The target was the NAD(P)H-flavin reductase of Photorhabdus luminescens.

Target sequence: TTLSCKVTSVEAITDTVYRVRLLPDSPFLFRAGQYLMVVMDERDKRPFSMASTPSEKEFIELHIGASELNLYAMAVMDRILDQKVINIDIPHGKAWFRKSSANPLLLIAGGTGFSYTRSILLTALEEQPKRHISMYWGGRESQHLYDLAELRLLTERYPNLKVIPVVEQSDNGWCGRTGTVLKAVLEDFGSLANYDIYIAGRFEMAKIARERFCSERDASADSMYGDAFEFI

Starting minibinder sequence: MSKKIKATKKEKNILKEARRYAKEYGDKYLLEFVIDLYKDIENQIITRKELEKKLFIFLFFSNYE

All structures and outcomes described here were predicted by computation, and none was measured in an experiment.

The first candidate carried Y29V, in the binder's second helix, where the tyrosine rested against target E204. The edit was predicted to be neutral, and the starting sequence remained the working design. Valine touched target F203, E204 and K207, suggesting that this surface did not require an aromatic ring.

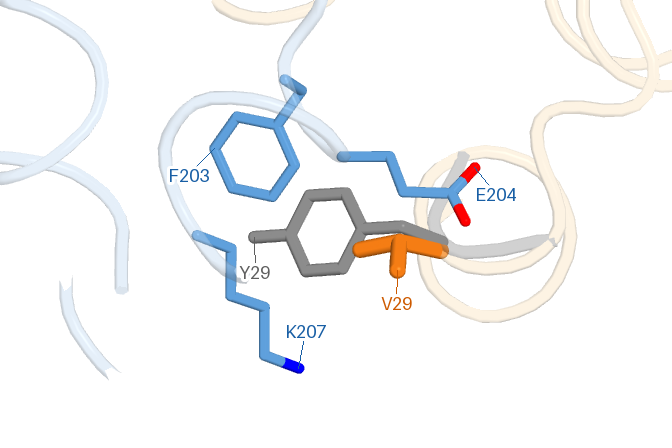
Y29V beside target F203, E204 and K207 (blue), with the old side chain in gray, the new in orange and the old binder superimposed on the new pose. Here and below, any dashes link polar atoms that lie close in one sampled model; the discussion ignores those that don't recur across predictions.

F56M, in the third helix, replaced a phenylalanine lying among target Y35, M37, P47 and F231. Predicted binding was far weaker, and the edit was dropped. The binder could no longer be placed reliably, so methionine's contacts were unknown. A flat, rigid ring may have suited this hydrophobic patch better than a flexible chain.

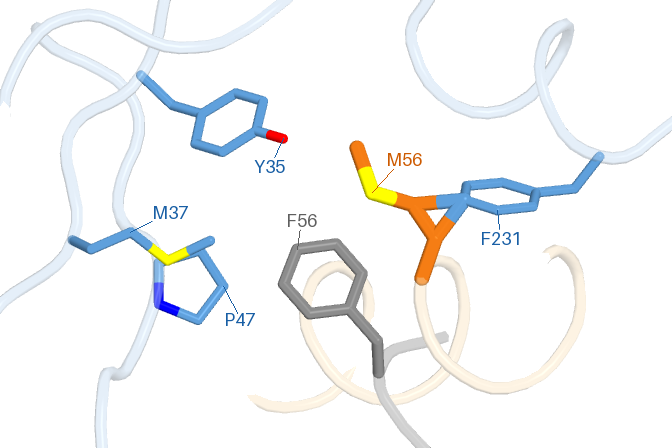
F56M with target Y35, M37, P47 and F231.

I57V shortened the neighboring binder residue, which contacted target F203 and F231. Predicted binding was essentially unchanged, and isoleucine stayed. Valine reached both rings, so the extra methyl group appeared to contribute little.

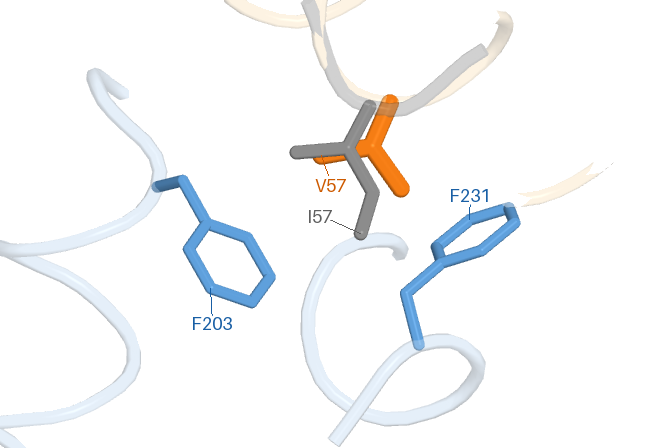
I57V beside target F203 and F231.

In the loop after the first helix, D27W replaced an aspartate that formed a salt bridge with target R202. This candidate was predicted to bind worse and was set aside. No dependable binding geometry emerged, leaving both the lost charge pair and the bulk of tryptophan as possible causes.

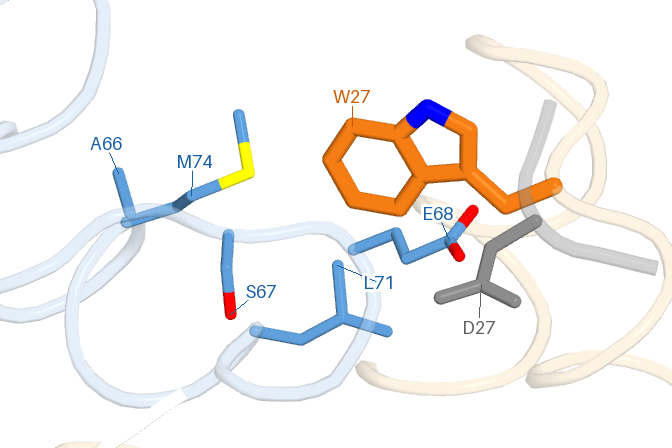
D27W with target A66, S67, E68, L71 and M74, the old binder superimposed on the new pose.

K10H+Y29N+F61Y altered all three helices. Binder K10 had paired with target D41, binder Y29 had touched target E204, and binder F61 had sat among target F203, D227, A228 and F231. The result was a predicted loss, and none of the edits was kept. Histidine met target D44, asparagine hydrogen-bonded to target E204, and the new tyrosine retained the ring's contacts while bonding to the backbone of target A228. These contacts did not explain the loss or single out an edit.

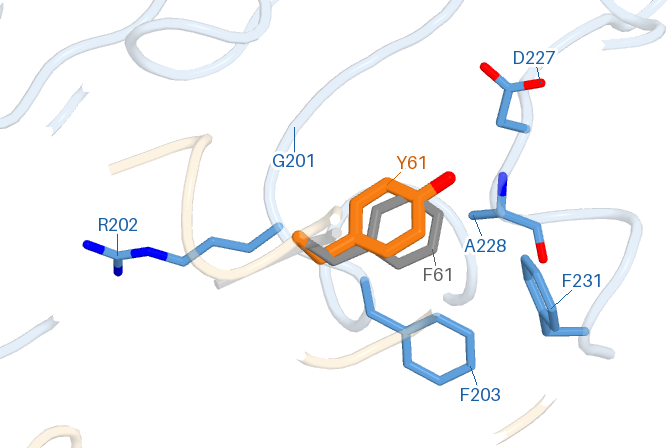
F61Y among target F203, D227, A228 and F231.

Y21F removed the hydroxyl from a first-helix tyrosine that lay against target L69 and N70 and hydrogen-bonded to target R202. With predicted binding about the same, the edit was not adopted. Phenylalanine preserved the packing without the hydrogen bond, which therefore seemed dispensable.

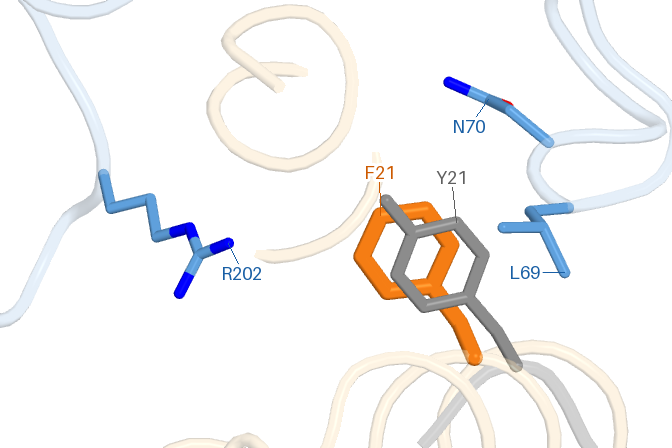
Y21F near target L69, N70 and R202.

F60K put a charge in the third helix, where phenylalanine had contacted target Y35, P47 and D227. It was predicted to be neutral, and the working design stood. Lysine kept those neighbors, adding a salt bridge to target D227 and a hydrogen bond to target S49. Its long aliphatic stem and charged tip may together have compensated for the ring.

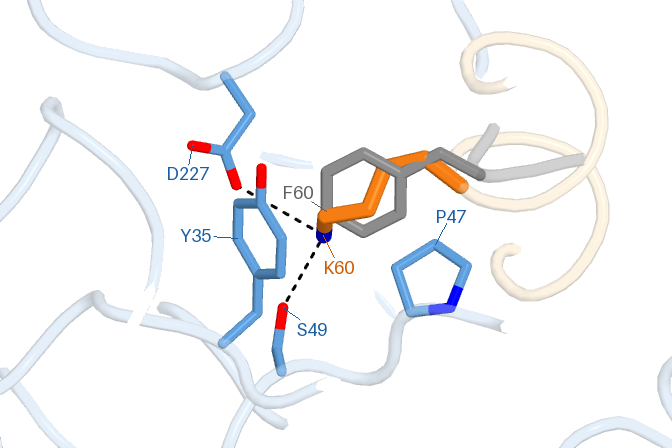
F60K with target Y35, P47, S49 and D227.

The next candidate was R20Y+E24F+Y25E+E65W. In the first helix, the arginine had contacted target L71 and the backbone of target E68, while the glutamate and tyrosine leaned on target L69. The terminal glutamate only grazed target S67, G111, T112 and R140. Neither a gain nor a loss was predicted, and the set was left behind. Binder Y20 and F24 both met target L69, binder E25 paired with target R140, and the tryptophan lay against target G111, R140 and H144. Losses elsewhere, including the salt bridge to target D41, may have offset these additions.

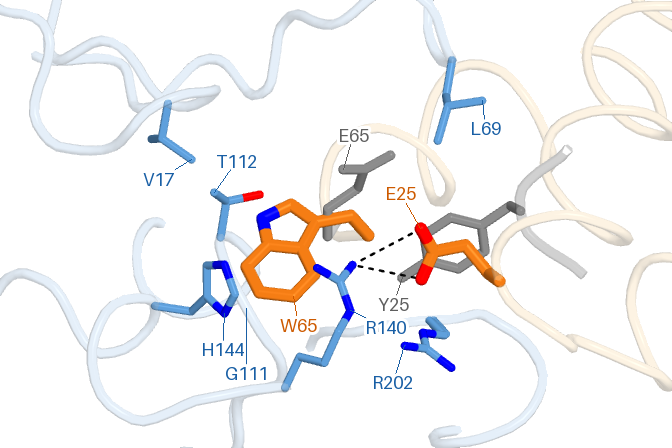
E65W and Y25E with target L69, G111, R140, H144 and R202.

Y29A cut the tyrosine resting on target E204 back to a methyl group. Predicted binding hardly moved, so the working design was unchanged. Alanine still touched target E204, again suggesting that bulk was unnecessary here.

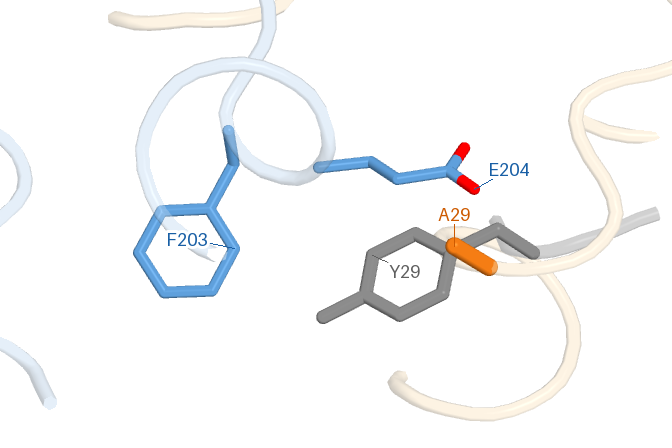
Y29A beside target F203 and E204.

I14L+R20E+L59F+E65I changed two binder residues touching target Y72 (I14 and L59), the arginine beside target E68 and L71, and the loosely engaged terminus. The combination was predicted to be neutral and was not retained. The new leucine and phenylalanine both stayed on target Y72, the new glutamate found no lasting partner, and the terminal isoleucine reached target L69 and R202. The surface around target Y72 apparently accepted different hydrophobic shapes.

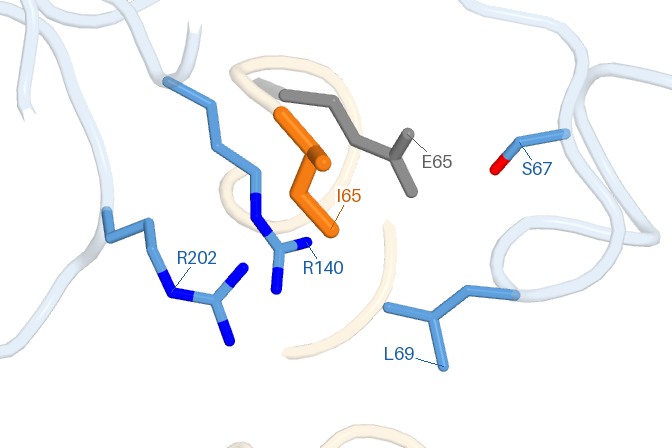
E65I with target S67, L69, R140 and R202.

Y21L+Y25D+F61V+N63I replaced both tyrosines next to target L69, the phenylalanine among target F203, D227, A228 and F231, and a third-helix asparagine contacting target F48 and T112. The set was predicted to be deleterious and was discarded. Its placement was too uncertain to assign contacts. Shrinking binder F61 might have left a hydrophobic gap, but that edit was not examined alone.

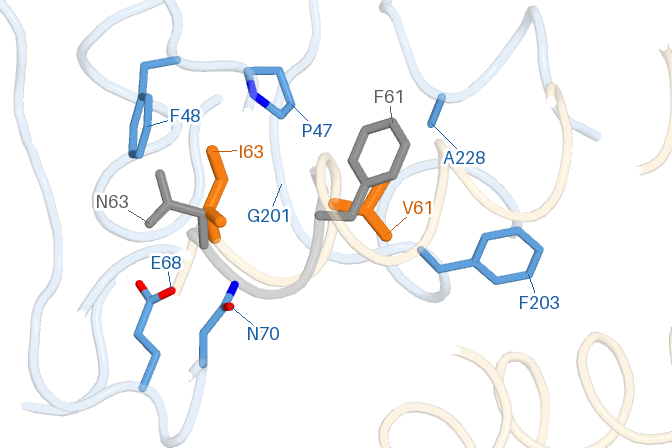
F61V and N63I with target P47, F48, N70, F203 and A228.

Y21L+Y25Q+K53I changed the same tyrosines beside target L69, along with a third-helix lysine lying on target F231. This candidate was predicted to bind about as well as the working design, which it did not replace. Leucine and isoleucine maintained contact with target L69 and F231, respectively, while glutamine only brushed the surface. The tolerance of Y21L here suggested that the preceding loss involved the other edits in that set.

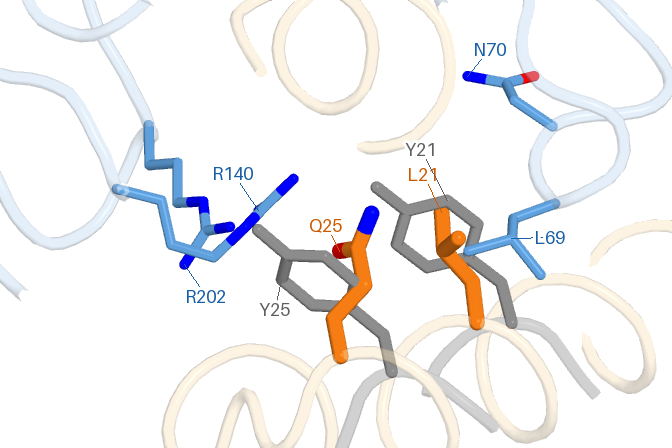
Y21L and Y25Q near target L69, N70, R140 and R202.

E65P replaced the binder's terminal glutamate, which had only glancing contact with target S67, G111, T112 and R140. It gave a slight predicted gain and entered the working design. Proline itself merely skimmed target G111 and T112, so direct contacts did not account for the change. It may have helped by restricting the motion of the tail.

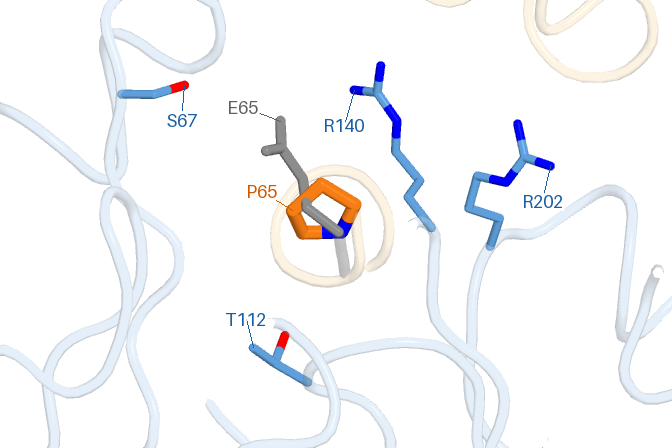
E65P with target S67, T112, R140 and R202.

On this background came Y29A+F58T+N63Q. The tyrosine had touched target E204 and I208, and the third-helix phenylalanine had touched target Y72. The asparagine lay against target F48 and hydrogen-bonded to target H63, G65 and T112. Predicted binding was stronger, and all three edits were carried forward. Alanine sat against target F203 and E204, bonding to the latter through its own backbone. Threonine made no persistent contact, glutamine kept the backbone bond to target T112, and binder E24 gained a salt bridge with target R140. A small residue may have let the second helix approach more closely, but Y29A alone had been neutral, so the gain probably depended on its companions or the new background.

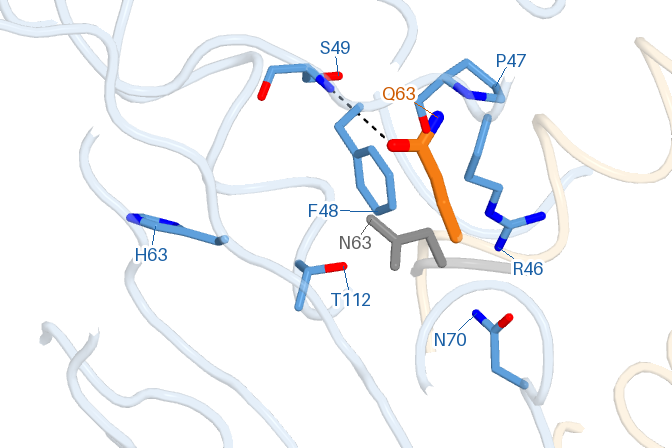
N63Q among target P47, F48, S49, H63 and T112.

E17S+L30Q+I57V made an edit in each helix. The glutamate had contacted target L71 and bonded to its backbone, while the leucine and isoleucine rested on target F203 and F231, respectively. The candidate was predicted to bind worse and was rejected. Serine bonded to the backbone of target L69 and valine touched both target phenylalanines, but glutamine scarcely reached target F203. Since I57V had been neutral earlier, placing a polar amide beside that ring was a plausible, unisolated cause.

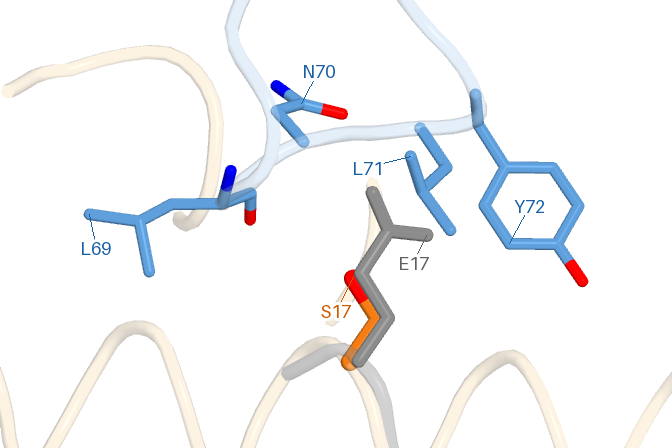
E17S beside target L69, N70, L71 and Y72.

F33M exchanged another second-helix residue that leaned on target F203. The predicted effect was neutral, and phenylalanine was retained. Methionine made only marginal contact with target F203, and binder L30 lost its contact there. New packing by binder K53 on target F231 and binder F61 on target D227 may have compensated.

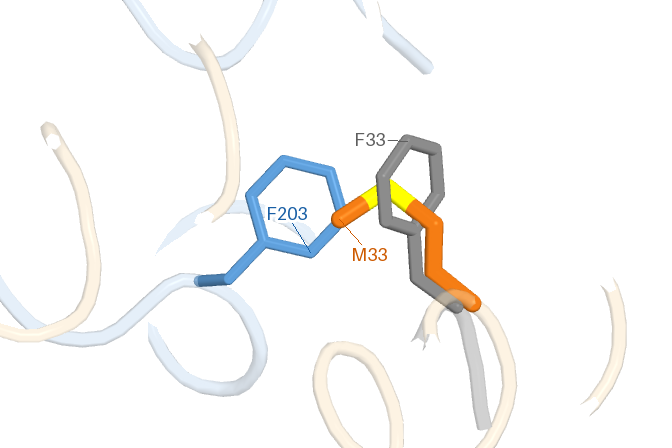
F33M next to target F203.

In K9Q+E17S+Y21F+I45T, neither the first-helix lysine nor the loop isoleucine had a stable target partner. The glutamate engaged target L71, and the tyrosine by now only grazed target L69 and R202. Together the edits were predicted to be beneficial, and all joined the working design. Serine lay against target Y72, phenylalanine lightly touched target L69, and the other two remained without steady contacts. Binder P65 also gained a backbone-to-backbone hydrogen bond with target T112. These modest changes did not clearly explain the gain, although the presence of E17S strengthened the suspicion that L30Q had driven the earlier loss.

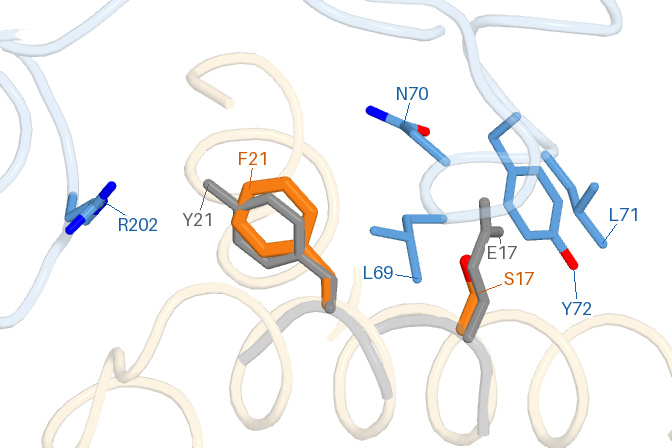
E17S and Y21F with target L69, N70, L71, Y72 and R202.

This candidate was the best overall, differing from the start by K9Q+E17S+Y21F+Y29A+I45T+F58T+N63Q+E65P. It was predicted to bind far better than the starting design, with moderate confidence in the modelled interface.

Final minibinder sequence: MSKKIKATQKEKNILKSARRFAKEYGDKALLEFVIDLYKDIENQTITRKELEKKLFITLFFSQYP

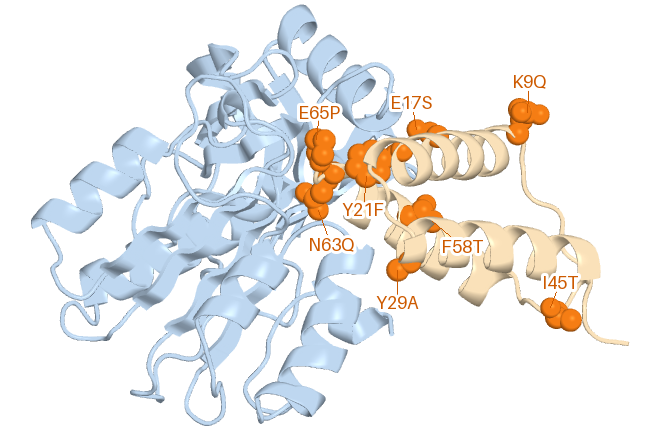
The final complex, with the target in pale blue, the binder in pale orange and side chains that differ from the start as orange spheres.

Taken together, the predictions favored a hydrophobic face on the binder's third helix, set against target Y35, M37, P47, F203 and F231. The clearest preference was for phenylalanine at binder position 56, where methionine brought a large predicted loss. Binder F61 also seemed worth preserving, although both unfavorable replacements came with other edits. Binder position 57 accepted isoleucine or valine, and position 60 accepted phenylalanine or a lysine able to reach target D227.

Around target R202, F203 and E204, the predictions favored keeping binder D27 over a bulky tryptophan and, less certainly, a nonpolar residue at binder position 30. Alanine sufficed at binder position 29. In the best design, the binder's Q63, Y64 and P65 lay along target T112, with the first two also hydrogen-bonding to target S49, though only proline's slight benefit was isolated. The first helix tolerated varied side chains beside target L69 and Y72, and added bulk or new salt bridges did not reliably strengthen predicted binding. The main changes to avoid were those that removed the ring of binder F56, crowded the loop at binder D27 or, more tentatively, thinned the hydrophobic cover over target F203.